Engineer: The target is the bacillithiol system redox-active protein YtxJ from Gracilibacillus, possibly just one domain of it, and the binder is a 70-residue minibinder.

Target sequence: MEIKNIESIEDFQQIMEENNEFVLLKNSLTCPISTAANHEYESFSENSNIPLFRLNVQHARELSNYIEDMYQIKHESPQVIRVVDGKPAWDTSHSNITESNLENNCL

Starting binder: SYRANFEELAKEPMTRQQLIDNLERAQAEFAMFLKLVKSGALSGLSKKEVRAMIKHFKKAIRFFKEKLAQ

The two are predicted to dock like this:
């Protein structure tokens, strides 16, 4: 599946309306741990059948804060959130973001 | 790559408030990284890799500080 970059609350609201399930990566452009996690996410995308999204927190601060507040999941960078039927079903962060953990928890 | 990340950062001009917010975020990310190293959560990283990551965090912080000084 192609990973789609999002920056706005409006785009994210549309994603929630259109998708029963999806995965979101909160990525930081200034964090090497996040760079490693993003490579794992790209590897996972090659075998994923569900919609995949990414935000870069430096360009999407308001969206990142909106997601933290709505889901009540403390922001981490990097952070992955699986959403199912409008609710967070699983999340992890930092070095726990691996292709294996994504496969085990999102497929 | 880290170079690609800096190109993406510079893709659009940032307001002064955005620069302040992103500087604070970069500093918080660096502090969290150091805590993770101390706790053993990143024990798979070599000392050389940890030093390289510290260098990258410092470069990101310098990027925002220099923009704010202009």
């Amino acid at each position: 599946m192609e990973i789609k970059n999002i920056e706005s609350i409006e785009d994210f609201q549309q994603i929630m309306e259109e998708n029963n399930e999806f995965v979101l990566l909160k990525n930081s452009l200034t964090c090497p741990i996040s760079t490693a996690a993003n490579h794992e996410y790209e590897s996972f995308s090659e075998n994923s059948n569900i919609p995949l999204f990414r935000l870069n927190v430096q360009h999407a601060r308001e969206l990142s804060n909106y997601i933290e507040d709505m889901y009540q999941i403390k922001h981490e960078s990097p952070q992955v959130i699986r959403v199912v039927d409008g609710k967070p079903a699983w999340d992890t962060s930092h070095s726990n973001i691996t292709e294996s953990n994504l496969e085990n928890n999102c497929l | 790559s880290y170079r690609a990340n800096f190109e993406e950062l510079a893709k659009e001009p940032m307001t002064r408030q955005q620069l302040i917010d992103n500087l604070e975020r970069a500093q918080a990310e660096f502090a969290m990284f150091l805590k993770l190293v101390k706790s053993g959560a990143l024990s798979g990283l070599s000392k050389k890799e940890v030093r390289a990551m510290i260098k990258h965090f410092k470069k990101a912080i310098r990027f925002f500080k220099e923009k704010l000084a202009q």

Where is the site?

Analyst: It covers the target's loop from Ser28 to Cys31, helical residues Pro32, Ile33 and Thr35, a helical stretch from Val57 to Arg61, and loops around His75 and His94. Every structure and outcome here is computed, not measured.

Engineer: With the starting design as the reference, what do N5S and A41L do?

Analyst: They are predicted to diminish binding. Asn5, in binder helix 1, hydrogen-bonds to target Thr35 and the Leu29 backbone. The shorter serine still touches Leu29 but makes neither bond, a likely cost. Loop position 41 has no steady contact either way.

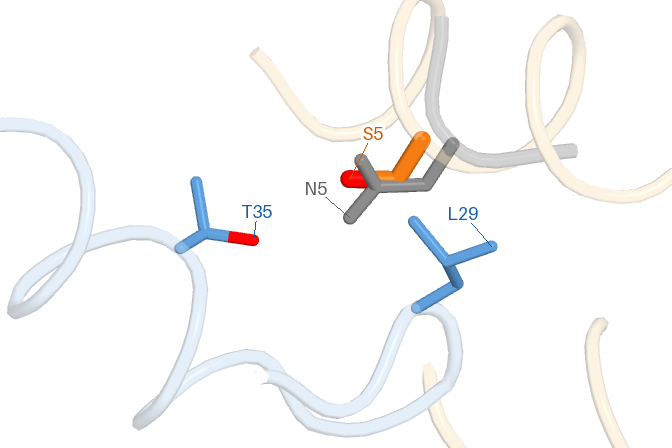
N5S beside target Leu29 and Thr35, with the old side chain gray, the new one orange and target residues blue. The close-ups each come from a single predicted structure, whose polar contacts are dashed; the text goes by what most predictions agree on, which may be fewer bonds.

Engineer: What about E8I with E29I?

Analyst: That design is a far poorer predicted binder. In helix 1, Glu8's contacts with target Leu29 and His59 disappear. In helix 2, Glu29 hydrogen-bonds to target Ser28 and Thr30, which an isoleucine side chain cannot do. The binder shifts pose, putting Ile29 against target Tyr66 and Asp69.

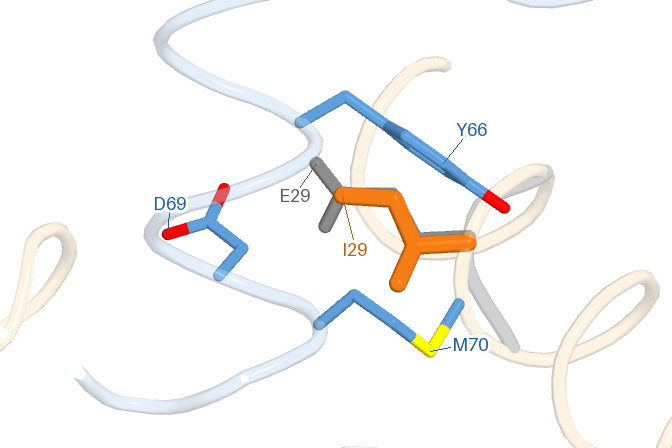
E29I near target Tyr66, Asp69 and Met70, with the old binder laid onto the new pose.

Engineer: And L9G with F57L?

Analyst: Binding becomes much less likely, by the model, and no reliable pose emerges. Leu9 in helix 1 rests against target Leu29 and Gln58, and Phe57 in helix 3 against Cys31 and Pro32. Both mutations remove nonpolar surface, and glycine may also loosen the helix.

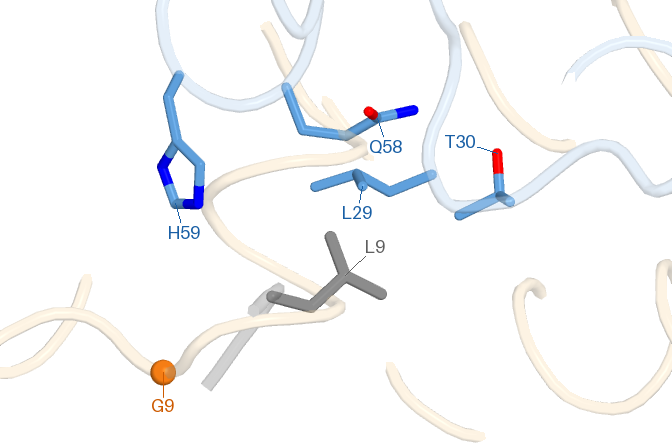
L9G laid onto the reference pose, near target Leu29, Thr30, Gln58 and His59.

Engineer: How do D21F and M32I fare, both in helix 2?

Analyst: They are predicted to be harmless, with no gain, so the reference stays. Phe21 trades aspartate's salt bridge to target Arg61 for packing against Val57 and Arg61, and binder Arg25 no longer lies close to that like charge. These effects may cancel. Position 32 only grazes target His94 either way.

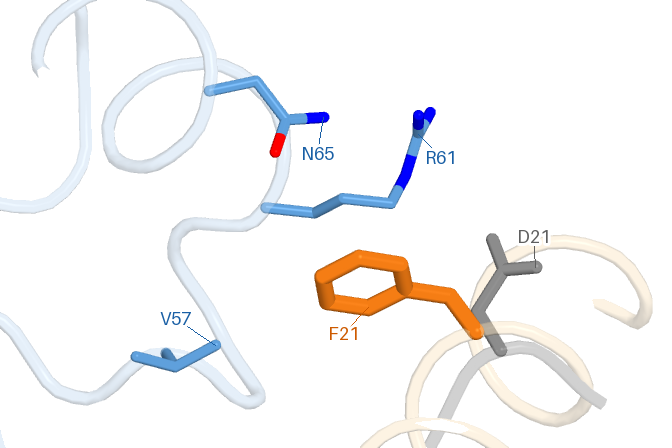
D21F with target Val57, Arg61 and Asn65.

Engineer: What happens with A26W and F33L in the same helix?

Analyst: The pair is computed to be very unfavorable, leaving the pose uncertain. Ala26 sits against target Thr30, where tryptophan may not fit, while leucine offers less surface than Phe33 to cover target Ile33.

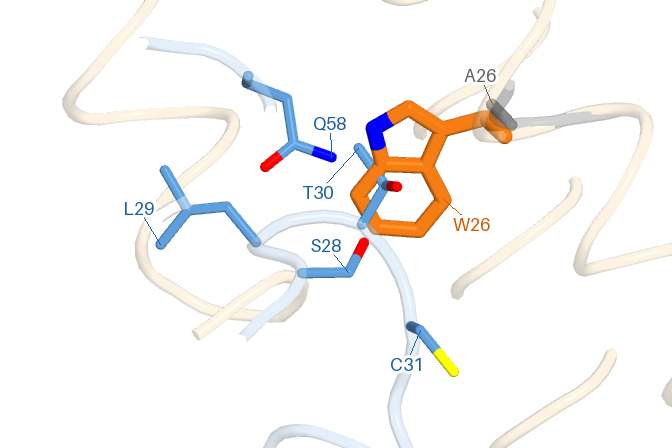
A26W laid onto the reference pose, near target Ser28 to Cys31 and Gln58.

Engineer: And L9E with D21G?

Analyst: They are predicted to be very harmful, and the binder finds no dependable placement. Glutamate brings a charge to the spot against target Leu29, while glycine removes the salt bridge to target Arg61 with no packing in return.

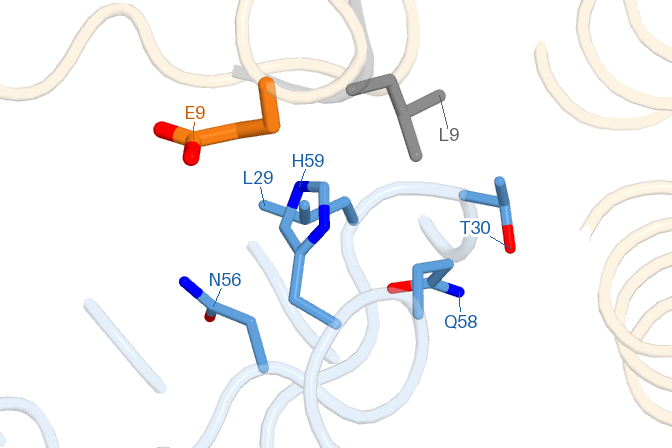
L9E laid onto the reference pose, near target Leu29, Thr30, Asn56, Gln58 and His59.

Engineer: What of L9I with A60L?

Analyst: Predicted binding diminishes sharply, without a trustworthy pose. Isoleucine branches closer to the backbone than Leu9 does, and leucine may be too long where Ala60, in helix 3, meets target Thr30.

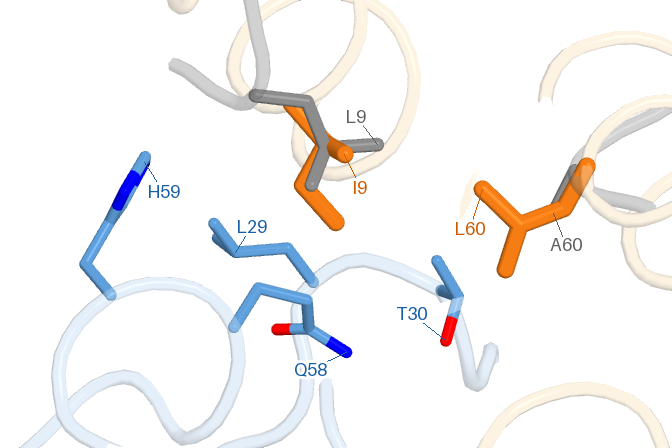
L9I and A60L laid onto the reference pose, near target Leu29, Thr30, Gln58 and His59.

Engineer: How about L36A with F64Y?

Analyst: By the model, this design is far less likely to bind, and its pose is unresolved. Phe64 in helix 3 leans on target Thr30, where an added hydroxyl may fit badly. Leu36 in helix 2 has no steady target contact, but could support the binder's fold.

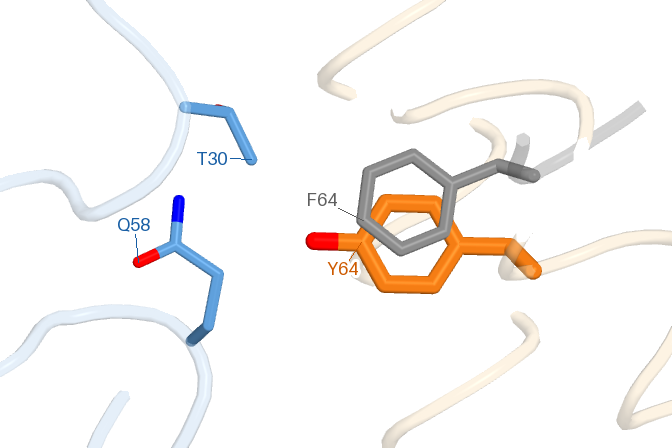
F64Y with target Thr30 and Gln58.

Engineer: What if L9I comes with S1A?

Analyst: The result is a poorer predicted binder. Ile9 keeps target Leu29 and makes a backbone hydrogen bond to His59, but loses Gln58. The binder's first residue gives up only a glancing touch on target His39, so position 9 seems the likelier cause.

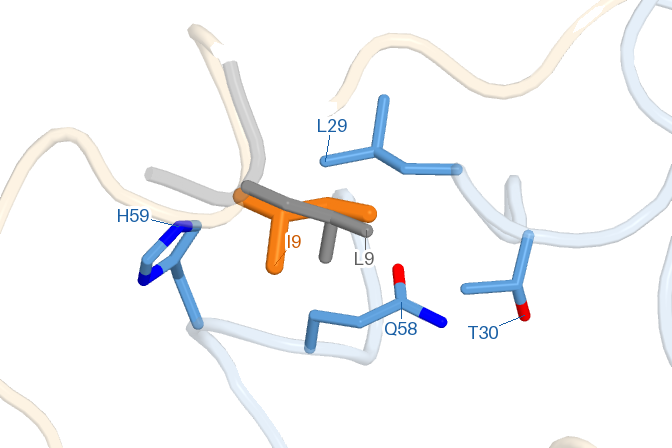
L9I with target Leu29, Thr30, Gln58 and His59.

Engineer: And Y2L with L36Q?

Analyst: That is computed to be unfavorable. Tyr2 in helix 1 lies against target Pro32, a good partner for an aromatic ring, and leucine loses that contact. Position 36 still has no steady partner, and binder Arg25 slips off target Val57.

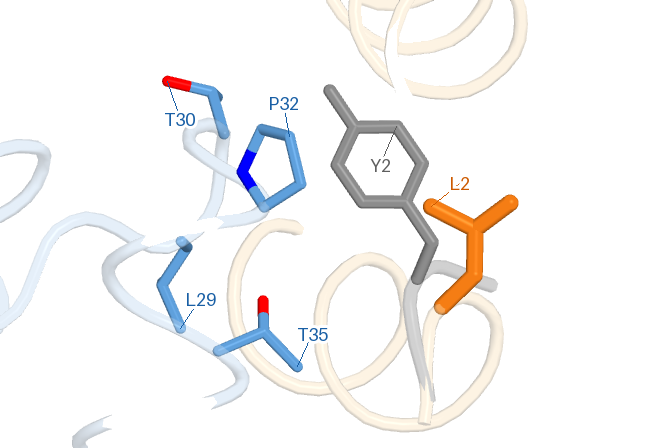
Y2L with target Leu29, Thr30, Pro32 and Thr35.

Engineer: What do L9T and A26Y give?

Analyst: A design less likely to bind, by the model, and in a different pose. Thr9 has no steady target contact, and Tyr26 packs and hydrogen-bonds with target Asp69. Perhaps the ring cannot fit where alanine meets target Thr30.

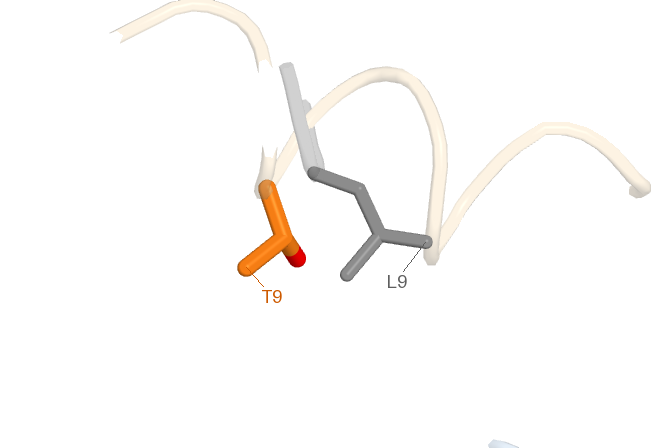
L9T, with the old binder laid onto the new pose and no target residue close enough to draw.

Engineer: How does L9S with R25M compare?

Analyst: It is predicted to be harmful. Met25 in helix 2 keeps target Val57 and removes the like charge near Arg61, but Ser9 only brushes leucine's former partners. Helix 1 seems to slide, as binder Asn5 loses its contacts and Tyr2 reaches target Asn38, Arg54 and Asn56.

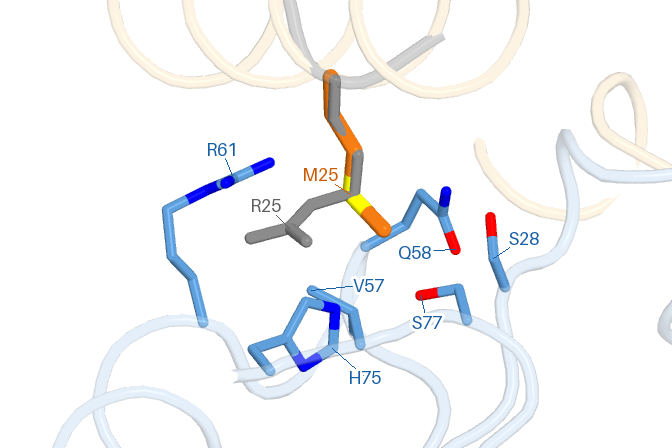
R25M with target Ser28, Val57, Gln58, Arg61, His75 and Ser77.

Engineer: And E29I together with A60L?

Analyst: This is a much poorer predicted binder, with no credible pose. Both positions face target Thr30, one losing its hydrogen bonds and the other gaining bulk. Either could be responsible.

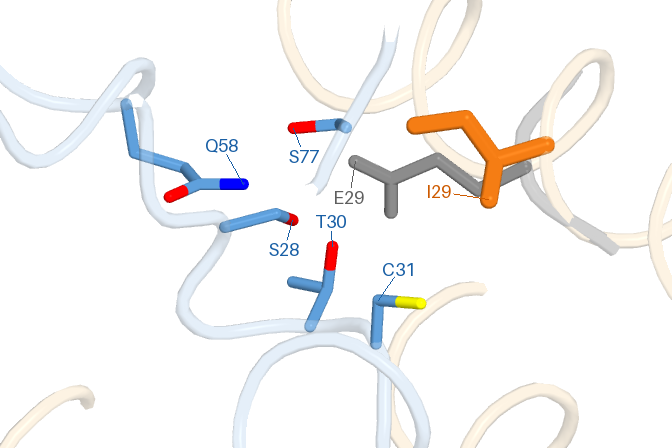
E29I laid onto the reference pose, near target Ser28, Thr30, Cys31, Gln58 and Ser77.

Engineer: What about R25E with K59R?

Analyst: They are predicted to boost binding, and this design becomes the reference. Arg25 puts a positive charge beside target Arg61, whereas Glu25 forms a salt bridge with it and hydrogen-bonds to His75. Binder Asn22 also bonds to Arg61, though Asn5 loses its bond to the target's Leu29 backbone. Position 59 in helix 3 has no steady contact, so the charge reversal probably explains the gain.

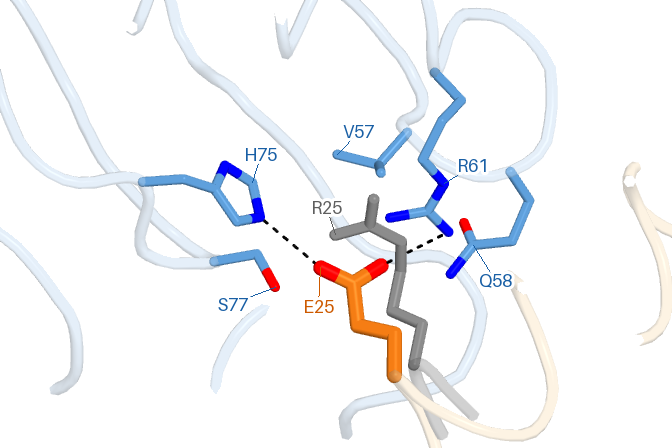
R25E with target Val57, Gln58, Arg61, His75 and Ser77.

Engineer: From there, what do E29D and L42I do?

Analyst: Predicted binding is about unchanged, and neither is kept. Glu29 now hydrogen-bonds to target Ser28, Thr30 and Ser77, while the shorter aspartate merely skims Cys31. Loop position 42 loses a faint touch on target Ile33. Binder Asn5 regains its bond to target Leu29, but the contacts don't fully explain the tolerance.

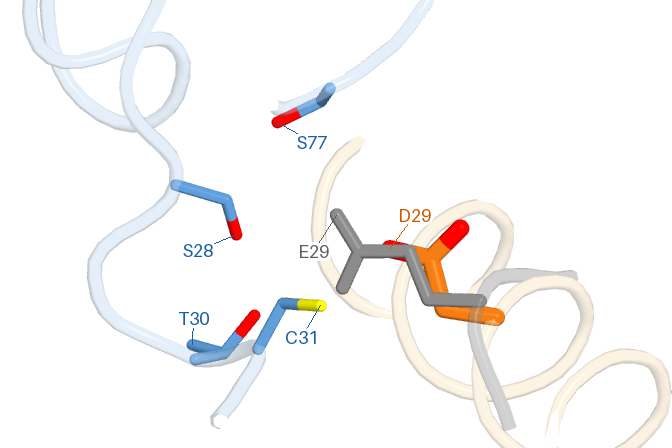
E29D with target Ser28, Thr30, Cys31 and Ser77.

Engineer: And L9T with F33I?

Analyst: The model makes binding far less likely. Binder Ile33 still meets target Ile33, but Thr9 loses target Leu29 and Gln58. Although binder Phe6 picks up target Thr30, Asn5 lets go of Thr35 and Glu8 of Leu29, suggesting a poorer seat for helix 1.

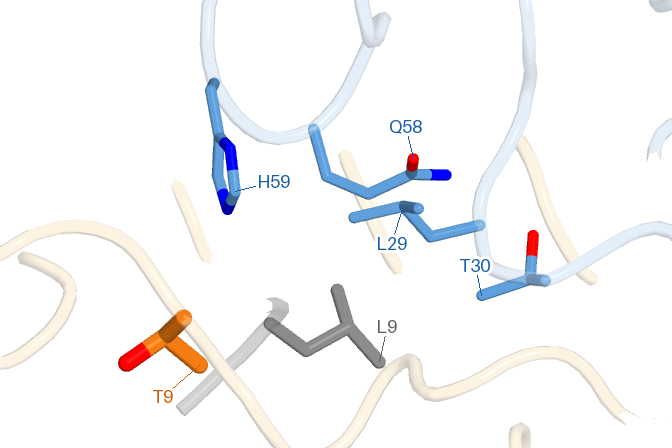
L9T with target Leu29, Thr30, Gln58 and His59.

Engineer: How do A4E and A60V turn out?

Analyst: They are computed to be highly favorable, and both enter the reference. Val60 meets target Thr30 as alanine does, plausibly filling the space better without leucine's length. Binder Phe6 gains a backbone-to-backbone hydrogen bond with target Leu29, and Glu12 engages His59, while Glu8 leaves both. Position 4 in helix 1 has no steady contact, but an indirect contribution remains possible.

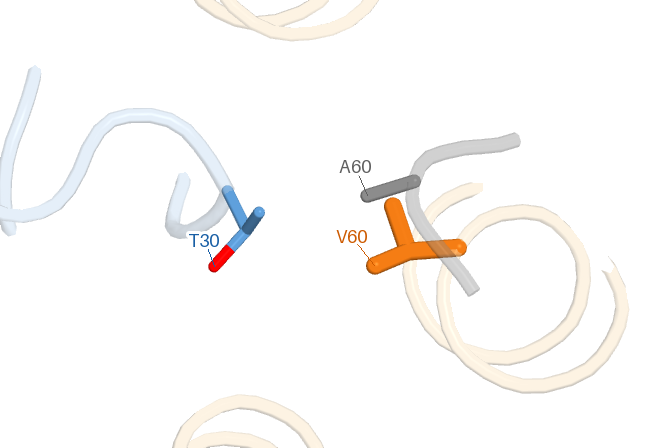
A60V with target Thr30.

Engineer: What about E12Y and A41N, both in loops?

Analyst: They are predicted to be harmless but no help, so the reference stands. Tyr12 still packs against target His59 without glutamate's hydrogen bond, while Asn41 adds a backbone hydrogen bond to target Ser95. The trade may be even.

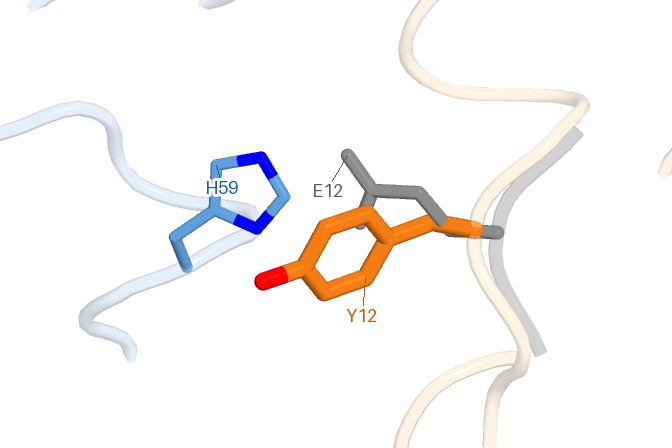
E12Y with target His59.

Engineer: And E25W with M32Q?

Analyst: That makes a poorer predicted binder. Trp25 lies against target Val57 and His75 but forfeits the Arg61 salt bridge and the hydrogen bonds to His75 and Ser77, probably the main cost. Gln32 keeps methionine's contact with target His94, while binder Phe6 loses its backbone bond to target Leu29.

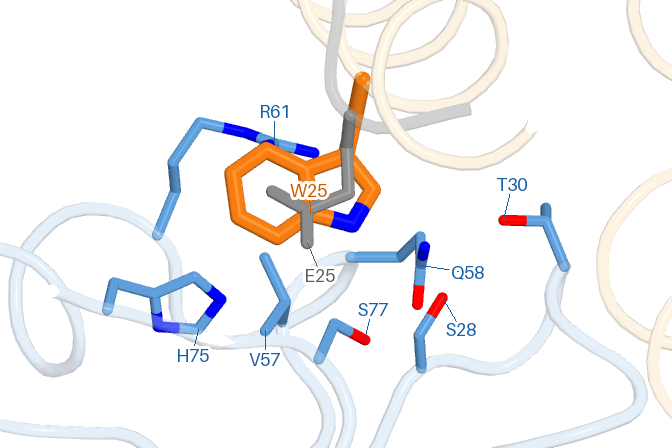
E25W with target Ser28, Thr30, Val57, Gln58, Arg61, His75 and Ser77.

Engineer: Which design is best overall?

Analyst: The one carrying A4E, R25E, K59R and A60V. It is a far better predicted binder than the start, with a confidently modelled interface.

Final binder: SYRENFEELAKEPMTRQQLIDNLEEAQAEFAMFLKLVKSGALSGLSKKEVRAMIKHFKRVIRFFKEKLAQ

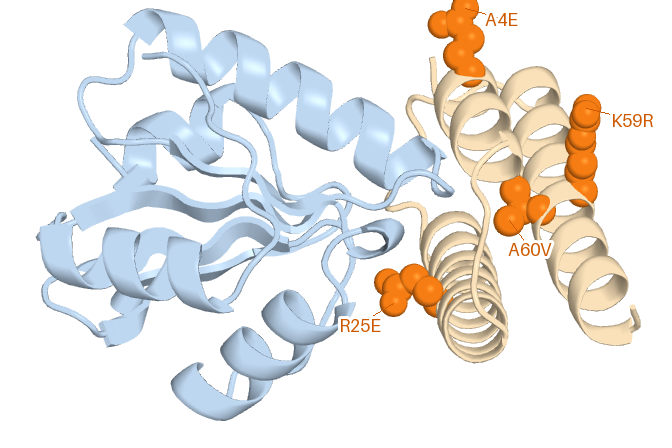
The final complex, with the target pale blue, the binder pale orange and side chains that differ from the start as orange spheres.

Engineer: What does this target want from a binder?

Analyst: Mutations come in pairs here, so individual roles are inferences. The predictions favor nonpolar cover from target Leu29 to Ile33: binder Leu9 against Leu29 and Gln58, aromatic Tyr2 and Phe57 on Pro32, Phe33 on Ile33, and compact Val60 with Phe64 on Thr30. They also favor polar partners, with binder Glu25 facing target Arg61, His75 and Ser77, Asn5 bonding to Thr35, and glutamate or aspartate at binder position 29.

Binder positions 12, 21, 32 and 41 look more forgiving. The predictions argue against replacing Leu9, shrinking the aromatic contacts, or placing large rings at 26, leucine at 60 or isoleucine at 29. At position 25, they prefer an acid to either a positive charge or a bulky ring.